Engineer: How does an antibody grip a site that mixes small nonpolar side chains, exposed backbone and acidic loops? The target is an EthD domain-containing protein from Actinomycetes.

Target sequence: MNQGTERLADSGGLPCPDSNGSTHKLLVLYPEPADPDHFRDYYVTHHLPLVTRLPGLLAWRYSFDVAATQGETPYFAVFEAEFADAAAMTAARASPQGRQVTADVANYATGGVVVIHYPVQHGTA

Starting Fv: VH: QVQLVQSGAEVRKPGASVKVSCKASGDIFNWYPYSWVRQAPGQGLEWMGGIFPFAGFANYAQAFQGRVTITANESTSTAYMELSSLRSEDTAIYYCARPPHGRGYLAYWGAGTLVTVSS VL: DIQMTQSPSTLSASIGDRVTITCRASEGNSNNLAWYQQKPGKAPKLLIYKASKLASGAPSRFSGSGSGTDFTLTISSLQPDDFATYYCQQQKGKTLTFGGGTKLEIK

Structure prediction before any mutation:
């Protein structure tokens, strides 16, 4: 499956960002795995369903076949998640659901993983 | 730059155990899987197993299941391989290795640890 | 597990020769095959990944080809630095398997 899918959490059950648009993003980059076809299938079929159970998750999206503007990129896939703040992200990762998500990475990410996070300001357009 | 620094040579008697360490530097330790590969004198390369510290799980080659234990300590950026019930045929150089950033193949290797099993 | 048969086990060749080494997997998988060079007393060095891609720092005289179960490593014009032992390696799931090796000797 070669296209990313965005899914927004409904506002009735989850915290909203404040009026300044400040949220906290978790970014996961996956270097190329030994078996890209297995990665694509497993990730969509088995891994992403686990991700949807994370507490405090506001939005998430992903994409395969990451490209560089020049040359080759070492990255095969990208995943993005948003939380209300850093504390919400930390709690989600420490939860039973978060630990399950982390452990499951070994089933498809044979090339490793990059996990970074940062606060996000939303622009007005 | 990425470096994998292994513990020094070991001498053991048959029936004992040995634990070899592999300290990683240059990258974030838990972002990469680490493999253990051995080579007996005059022989080829034999994969023993590996660990992905981020996920917290190890896996083993069938030939070593039950005798090898692979662990990691994130706070010291160190992977370990312990081989039990040693025999003379376990005399070998034991390598740790990991993939490069952005590649799924073993680009970085430790210098190896000679383990000698003799009575 | 995939079993890897590498041939020949020993190959004698002269500087300037074109050399081929073969690797056969017991079952087909993705083209995630790698080739390594090892000199005496040293750790293996990655040459080729994904069957045909040249690793960073590997000389361009090395090339890989093949798919499915049959793979080759080619050295287009043998140099003195190329006398070494070569290993193929494939990964299925989390399991890695190496071929038996090919020792390339000066004739």
């Amino acid at each position: 499956m070669n296209q990313g899918t965005e899914r927004l959490a409904d506002s009735g059950g989850l915290p909203c960002p404040d009026s300044n648009g400040s949220t906290h993003k978790l970014l996961v980059l996956y270097p190329e795995p030994a078996d890209p076809d297995h990665f694509r299938d497993y990730y969509v079929t088995h891994h992403l369903p686990l991700v949807t159970r994370l507490p405090g998750l506001l939005a998430w999206r992903y994409s395969f076949d990451v490209a560089a503007t020049q040359g080759e990129t070492p990255y095969f896939a990208v995943f993005e998640a948003e939380f209300a703040d850093a504390a919400a992200m930390t709690a989600a990762r420490a939860s039973p659901q978060g630990r399950q998500v982390t452990a499951d990475v070994a089933n498809y990410a044979t090339g490793g993983v990059v996990v970074i996070h940062y606060p996000v300001q939303h622009g007005t357009a | 730059q990425v470096q994998l620094v292994q513990s020094g040579a070991e001498v053991r008697k048959p029936g004992a155990s040995v634990k070899v360490s592999c300290k990683a530097s240059g990258d974030i330790f838990n972002w990469y899987p680490y493999s253990w590969v051995r080579q007996a004198p005059g022989q080829g390369l034999e994969w023993m197993g590996g660990i992905f510290p981020f996920a917290g799980f190890a896996n083993y080659a069938q030939a070593f299941q039950g005798r090898v234990t692979i662990t990691a300590n994130e706070s010291t950026s160190t992977a370990y391989m312990e081989l039990s019930s040693l025999r003379s045929e376990d005399t070998a150089i034991y390598y740790c290795a990991r993939p490069p950033h952005g590649r799924g193949y073993l680009a970085y290797w430790g210098a190896g640890t000679l383990v000698t099993v003799s009575s | 597990d995939i079993q890897m048969t590498q041939s020949p086990s020993t190959l004698s060749a002269s500087i300037g020769d074109r050399v081929t080494i073969t690797c056969r997997a017991s079952e087909g998988n993705s083209n995630n095959l790698a080739w390594y060079q090892q000199k005496p007393g040293k750790a293996p060095k990655l040459l080729i990944y994904k069957a045909s891609k040249l690793a960073s720092g590997a000389p361009s005289r090395f090339s890989g080809s093949g798919s499915g179960t049959d793979f080759t490593l080619t050295i287009s014009s043998l140099q003195p630095d190329d006398f070494a032992t070569y290993y193929c390696q494939q990964q299925k799931g989390k399991t890695l398997t190496f071929g038996g090796g090919t020792k390339l000797e000066i004739k």

Analyst: Structures and binding outcomes here all come from computation, not measurement. H: and L: mark the binder's heavy and light chains, each numbered sequentially; unprefixed residues are the target's. At the start, H:Trp31, H:Phe52 and H:Phe54 cover a nonpolar patch around Val113, while L:Lys50 and L:Lys53 pair with Glu32 and Glu72. Each trial is compared with the reference, the best design so far.

Engineer: What does L:G93H do, where glycine grazes Thr110?

Analyst: It is predicted to be neutral, so the reference stays. Histidine rests against His38, apparently adding little.

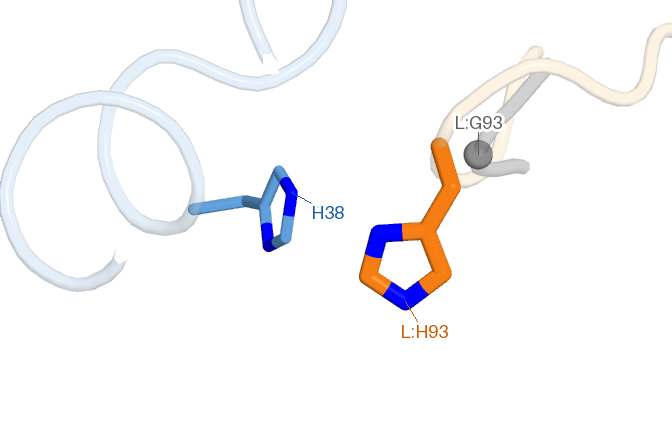
L:G93H beside His38, with the old side chain gray, the new one orange and target residues blue. The close-ups each come from a single predicted structure, whose polar contacts are dashed; the discussion ignores those that don't recur across predictions.

Engineer: And L:K94R? That lysine lightly touches Ala106 and Asn107.

Analyst: It ranks higher and becomes the reference. Arginine hydrogen-bonds to the Ala106 backbone and packs against Ala106 and Thr110. Its longer reach and multiple donors probably suit this helix end.

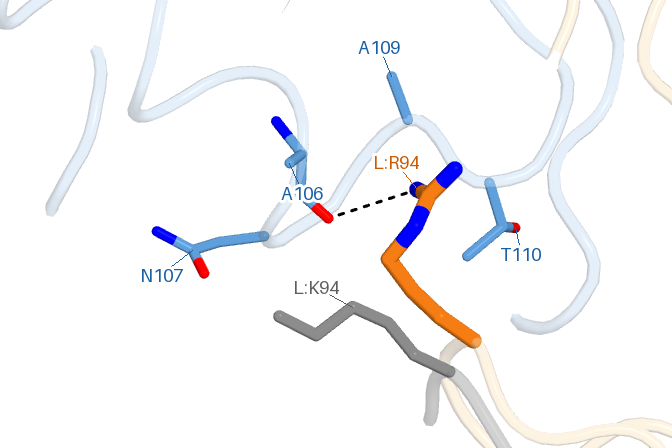
L:K94R with Ala106, Asn107, Ala109 and Thr110.

Engineer: What about H:A55T + H:R103K? Alanine sits against Ala103 and Ala106; arginine now only brushes Glu32, Pro74 and Gly111.

Analyst: The pair is predicted to be severely damaging, with no reliable pose. Threonine may crowd the helix, but this trial cannot separate the substitutions.

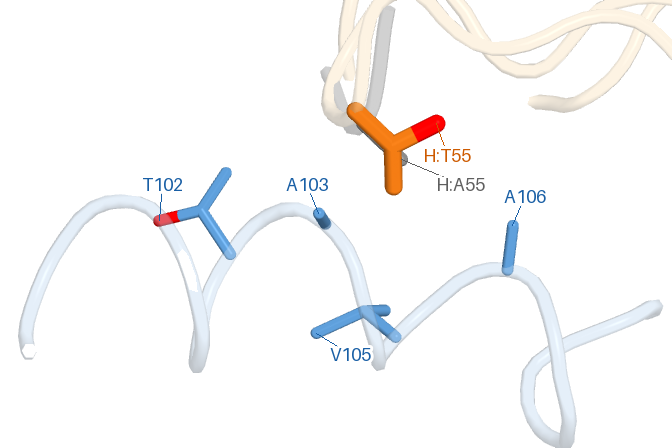
H:A55T with Thr102, Ala103, Val105 and Ala106.

Engineer: H:Phe52 covers Val105, Ala106, Gly112 and Val113. How does H:F52R fare?

Analyst: It ranks far lower, and its placement is uncertain. A charge probably cannot replace an aromatic ring on this nonpolar surface.

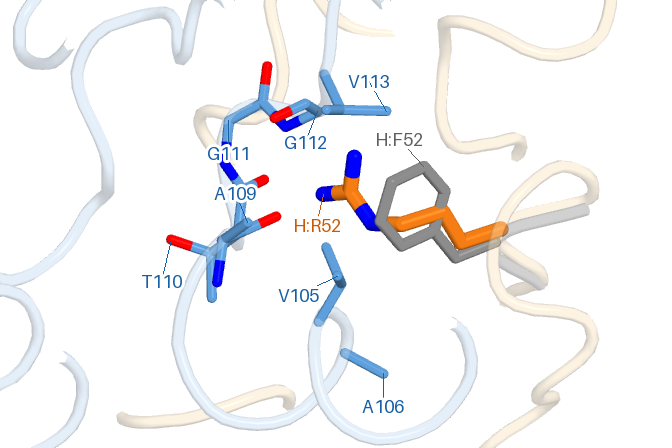
H:F52R laid onto the earlier pose, near Val105, Ala106, Gly112 and Val113.

Engineer: And H:F54W + H:H101M? Phenylalanine contacts Thr102, Val105, Val113 and Val115; histidine skims Pro31 and Pro74.

Analyst: Together they are predicted to diminish binding sharply, leaving no dependable arrangement. Tryptophan may be too large, or the histidine may be missed.

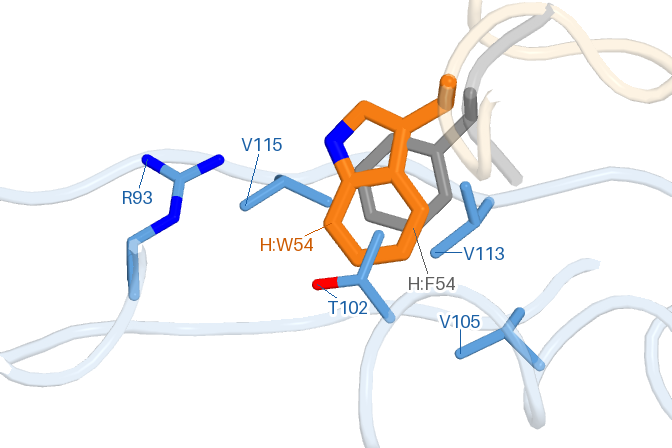
H:F54W with Arg93, Thr102, Val105, Val113 and Val115.

Engineer: What does H:A55Q do where alanine meets Ala103 and Ala106?

Analyst: It is predicted to be strongly deleterious, with no convincing pose. As with threonine, I suspect too little room against the helix.

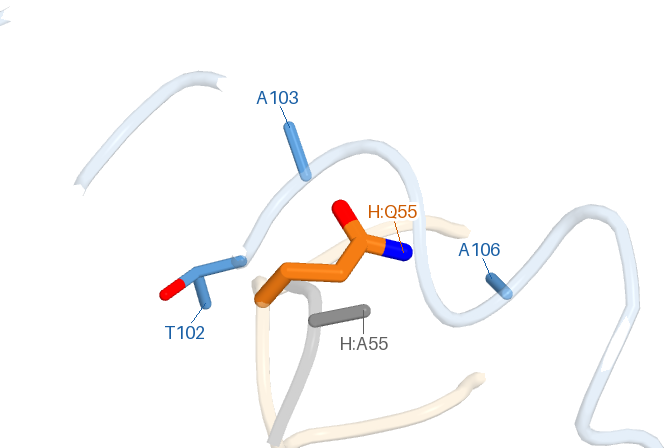
H:A55Q with Thr102, Ala103 and Ala106.

Engineer: Consider H:W31G + H:F54K. Tryptophan lies along Val113 through Ile116, with a backbone hydrogen bond to Val113; phenylalanine covers Thr102 and the neighboring valines.

Analyst: Affinity is expected to fall steeply, and no clear complex emerges. Removing two rings likely strips away much hydrophobic contact, though their shares are unknown.

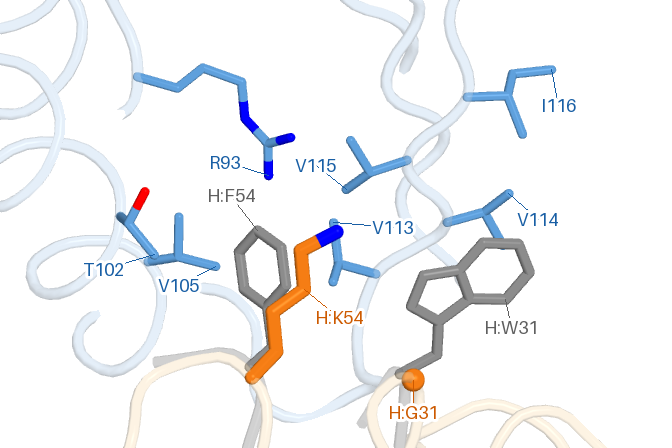
H:W31G + H:F54K laid onto the earlier pose, near Thr102, Val105 and Val113 through Ile116.

Engineer: H:Pro33 just reaches Thr110 and Gly112. What happens with H:P33L?

Analyst: It is predicted to boost binding greatly and becomes the reference. Leucine packs against Thr110, plausibly filling space that proline leaves open. Removing proline's backbone constraint may also help.

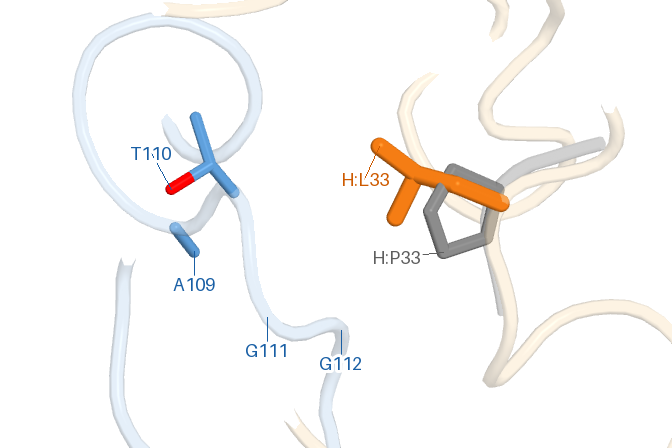
H:P33L with Ala109, Thr110, Gly111 and Gly112.

Engineer: And H:G102S + H:R103I? In this reference, glycine makes a backbone hydrogen bond with Gly111. Arginine salt-bridges Glu32, hydrogen-bonds to the Glu32 and Pro33 backbones, and touches Ala34.

Analyst: The pair ranks far lower, without a trustworthy pose. Isoleucine cannot form the salt bridge, and serine may disturb the loop; either could be responsible.

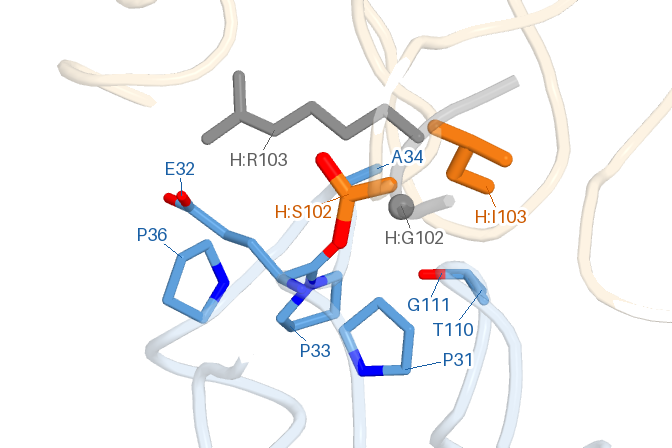
H:G102S + H:R103I with Pro31 through Ala34, Thr110 and Gly111.

Engineer: What about H:R103K alone, at that same contact with Glu32 through Ala34?

Analyst: It is predicted to be highly damaging. Lysine holds no stable contact with the target. Positive charge alone seems insufficient, so arginine's reach and hydrogen-bonding geometry probably matter.

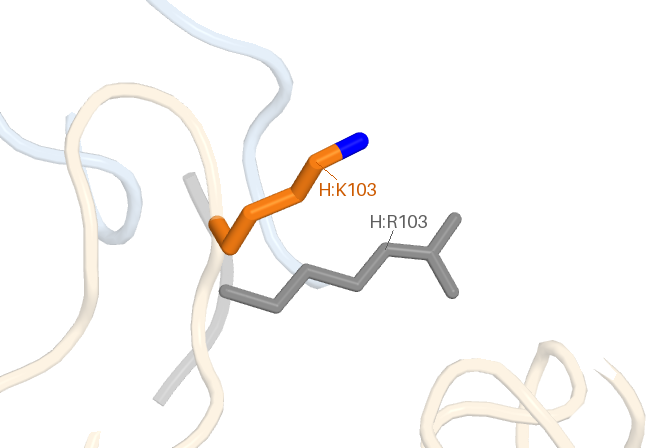
H:R103K with the old binder laid onto the new pose, and no target residue near enough to draw.

Engineer: How does H:G102Y + L:N32F rank? Glycine bonds to Gly111, while asparagine touches Ala34 and hydrogen-bonds to its backbone.

Analyst: Much lower, with the pose unresolved. Tyrosine may crowd the loop and phenylalanine lacks asparagine's polar group, but neither is isolated.

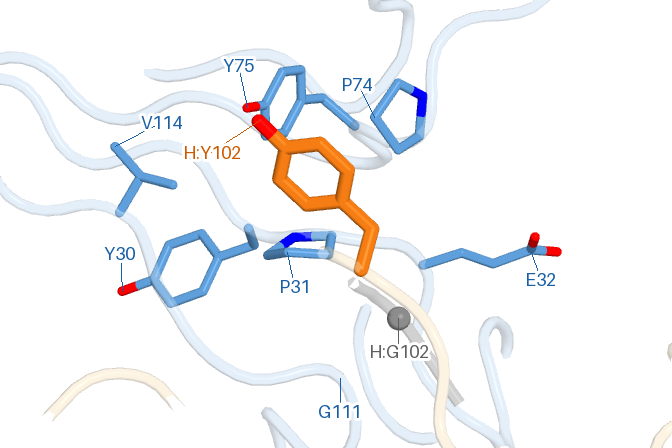
H:G102Y laid onto the earlier pose, near Pro31, Glu32, Pro74, Tyr75 and Gly111.

Engineer: L:Lys53 forms a salt bridge with Glu72. What does L:K53H do?

Analyst: It is predicted to be tolerated, and the reference is unchanged. Histidine makes no lasting contact, suggesting that the bridge contributes little.

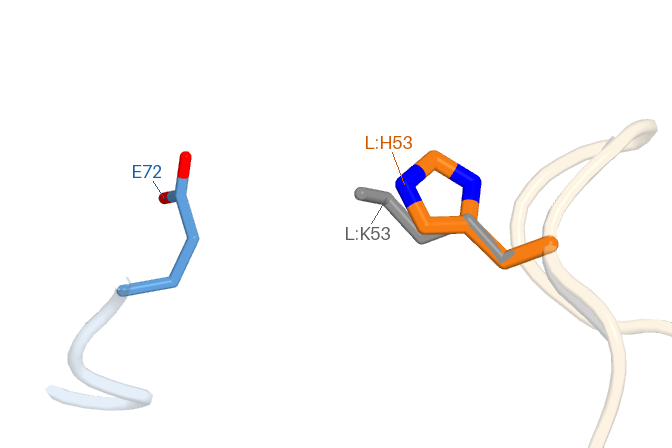
L:K53H with Glu72.

Engineer: And H:F52R + H:G102P, where the ring covers Val105, Gly112 and Val113, and glycine bonds to Gly111?

Analyst: This is expected to reduce affinity drastically, and the binder finds no settled position. H:F52R alone already ranks far lower on an earlier reference, so proline's own effect is unknown.

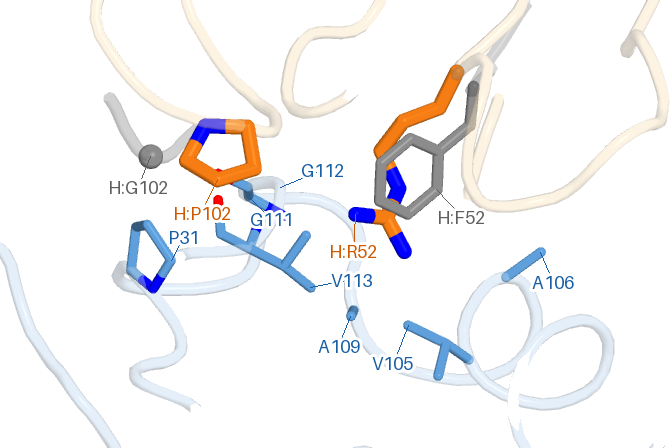
H:F52R + H:G102P laid onto the earlier pose, near Pro31, Val105 and Gly111 through Val113.

Engineer: H:His101 now leans on Pro31. What about H:H101F?

Analyst: It is predicted to be very deleterious, with no credible pose. That modest contact hardly explains it. Histidine's size or polarity may matter, as both phenylalanine and the earlier methionine lack its ring nitrogens.

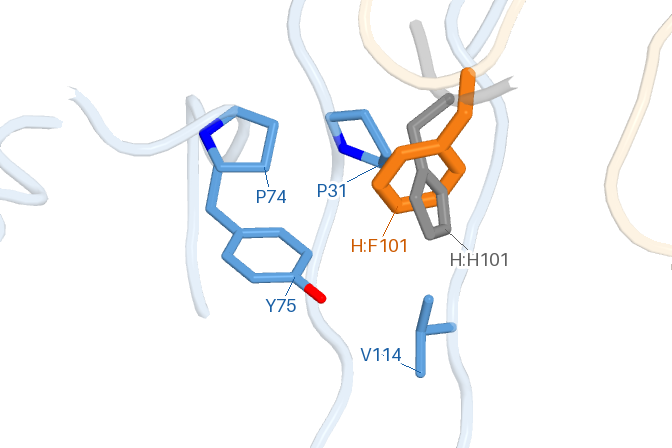
H:H101F with Pro31, Pro74, Tyr75 and Val114.

Engineer: And L:G93D, with glycine grazing Ala34 and Thr110?

Analyst: It ranks lower. Aspartate makes the same faint contacts, so they offer no explanation. An unpaired negative charge may cost something that histidine avoids.

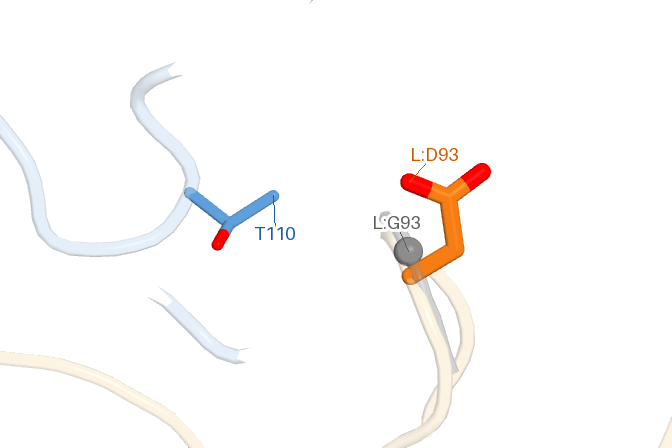
L:G93D with Thr110.

Engineer: What about H:G104I + L:G93H? The first glycine has no persistent contact; the second brushes Ala34 and Thr110.

Analyst: The pair is predicted to be beneficial and becomes the reference. Isoleucine packs against Ala34 and the new histidine against Asn107. H:His101 gains packing and a hydrogen bond with Tyr75, while H:Gly102 loses its bond to Gly111. The earlier neutral prediction for L:G93H hints at isoleucine's contribution, but H:G104I is never assessed alone.

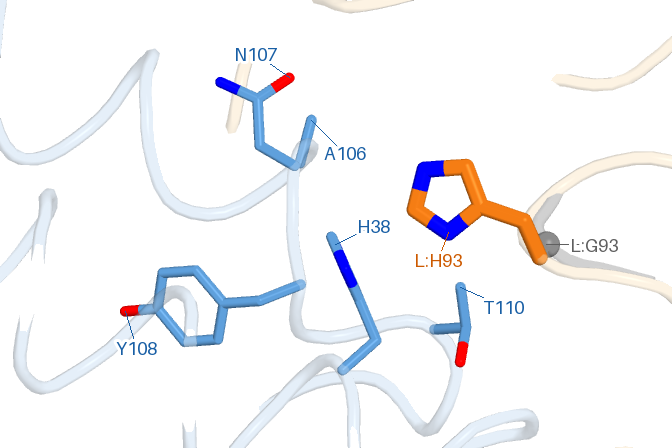
L:G93H with His38, Ala106, Asn107, Tyr108 and Thr110.

Engineer: Which design is best overall?

Analyst: That one, carrying H:P33L + H:G104I + L:G93H + L:K94R. It ranks far above the start, with a confidently predicted interface.

Final sequence: VH: QVQLVQSGAEVRKPGASVKVSCKASGDIFNWYLYSWVRQAPGQGLEWMGGIFPFAGFANYAQAFQGRVTITANESTSTAYMELSSLRSEDTAIYYCARPPHGRIYLAYWGAGTLVTVSS VL: DIQMTQSPSTLSASIGDRVTITCRASEGNSNNLAWYQQKPGKAPKLLIYKASKLASGAPSRFSGSGSGTDFTLTISSLQPDDFATYYCQQQKHRTLTFGGGTKLEIK

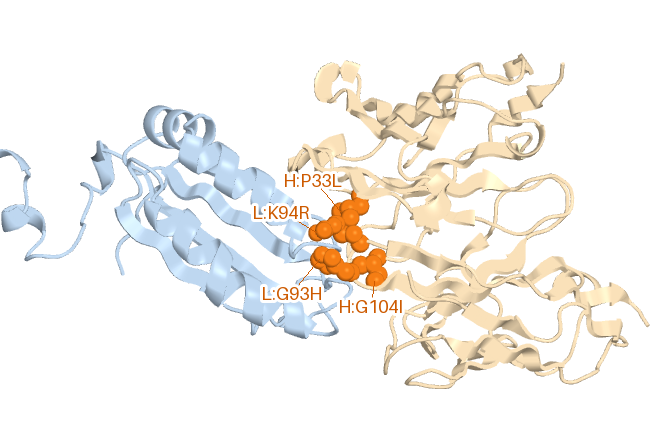
The final complex, with the target pale blue, the binder pale orange and the changed side chains as orange spheres.

Engineer: So what does this target want?

Analyst: The predictions favor aromatic cover over Val105 and Val113 through Ile116, from H:Trp31, H:Phe52 and H:Phe54, though only H:Phe52 is varied alone. They favor small H:Ala55 against the helix, hydrophobic H:Leu33 against Thr110, and L:Arg94 donating to the Ala106 backbone. H:Ile104 against Ala34 is favored together with L:His93.

Keep H:His101, and keep H:Arg103 even though its contacts vary and it is not a prominent contact in the final model. H:Gly102 and L:Asn32 are prudent to retain, with evidence only from paired substitutions, while the L:Lys53 salt bridge looks dispensable. Avoid charge on the nonpolar patch, bulk at H:Ala55, aspartate in place of L:His93, and assuming that lysine can stand in for arginine.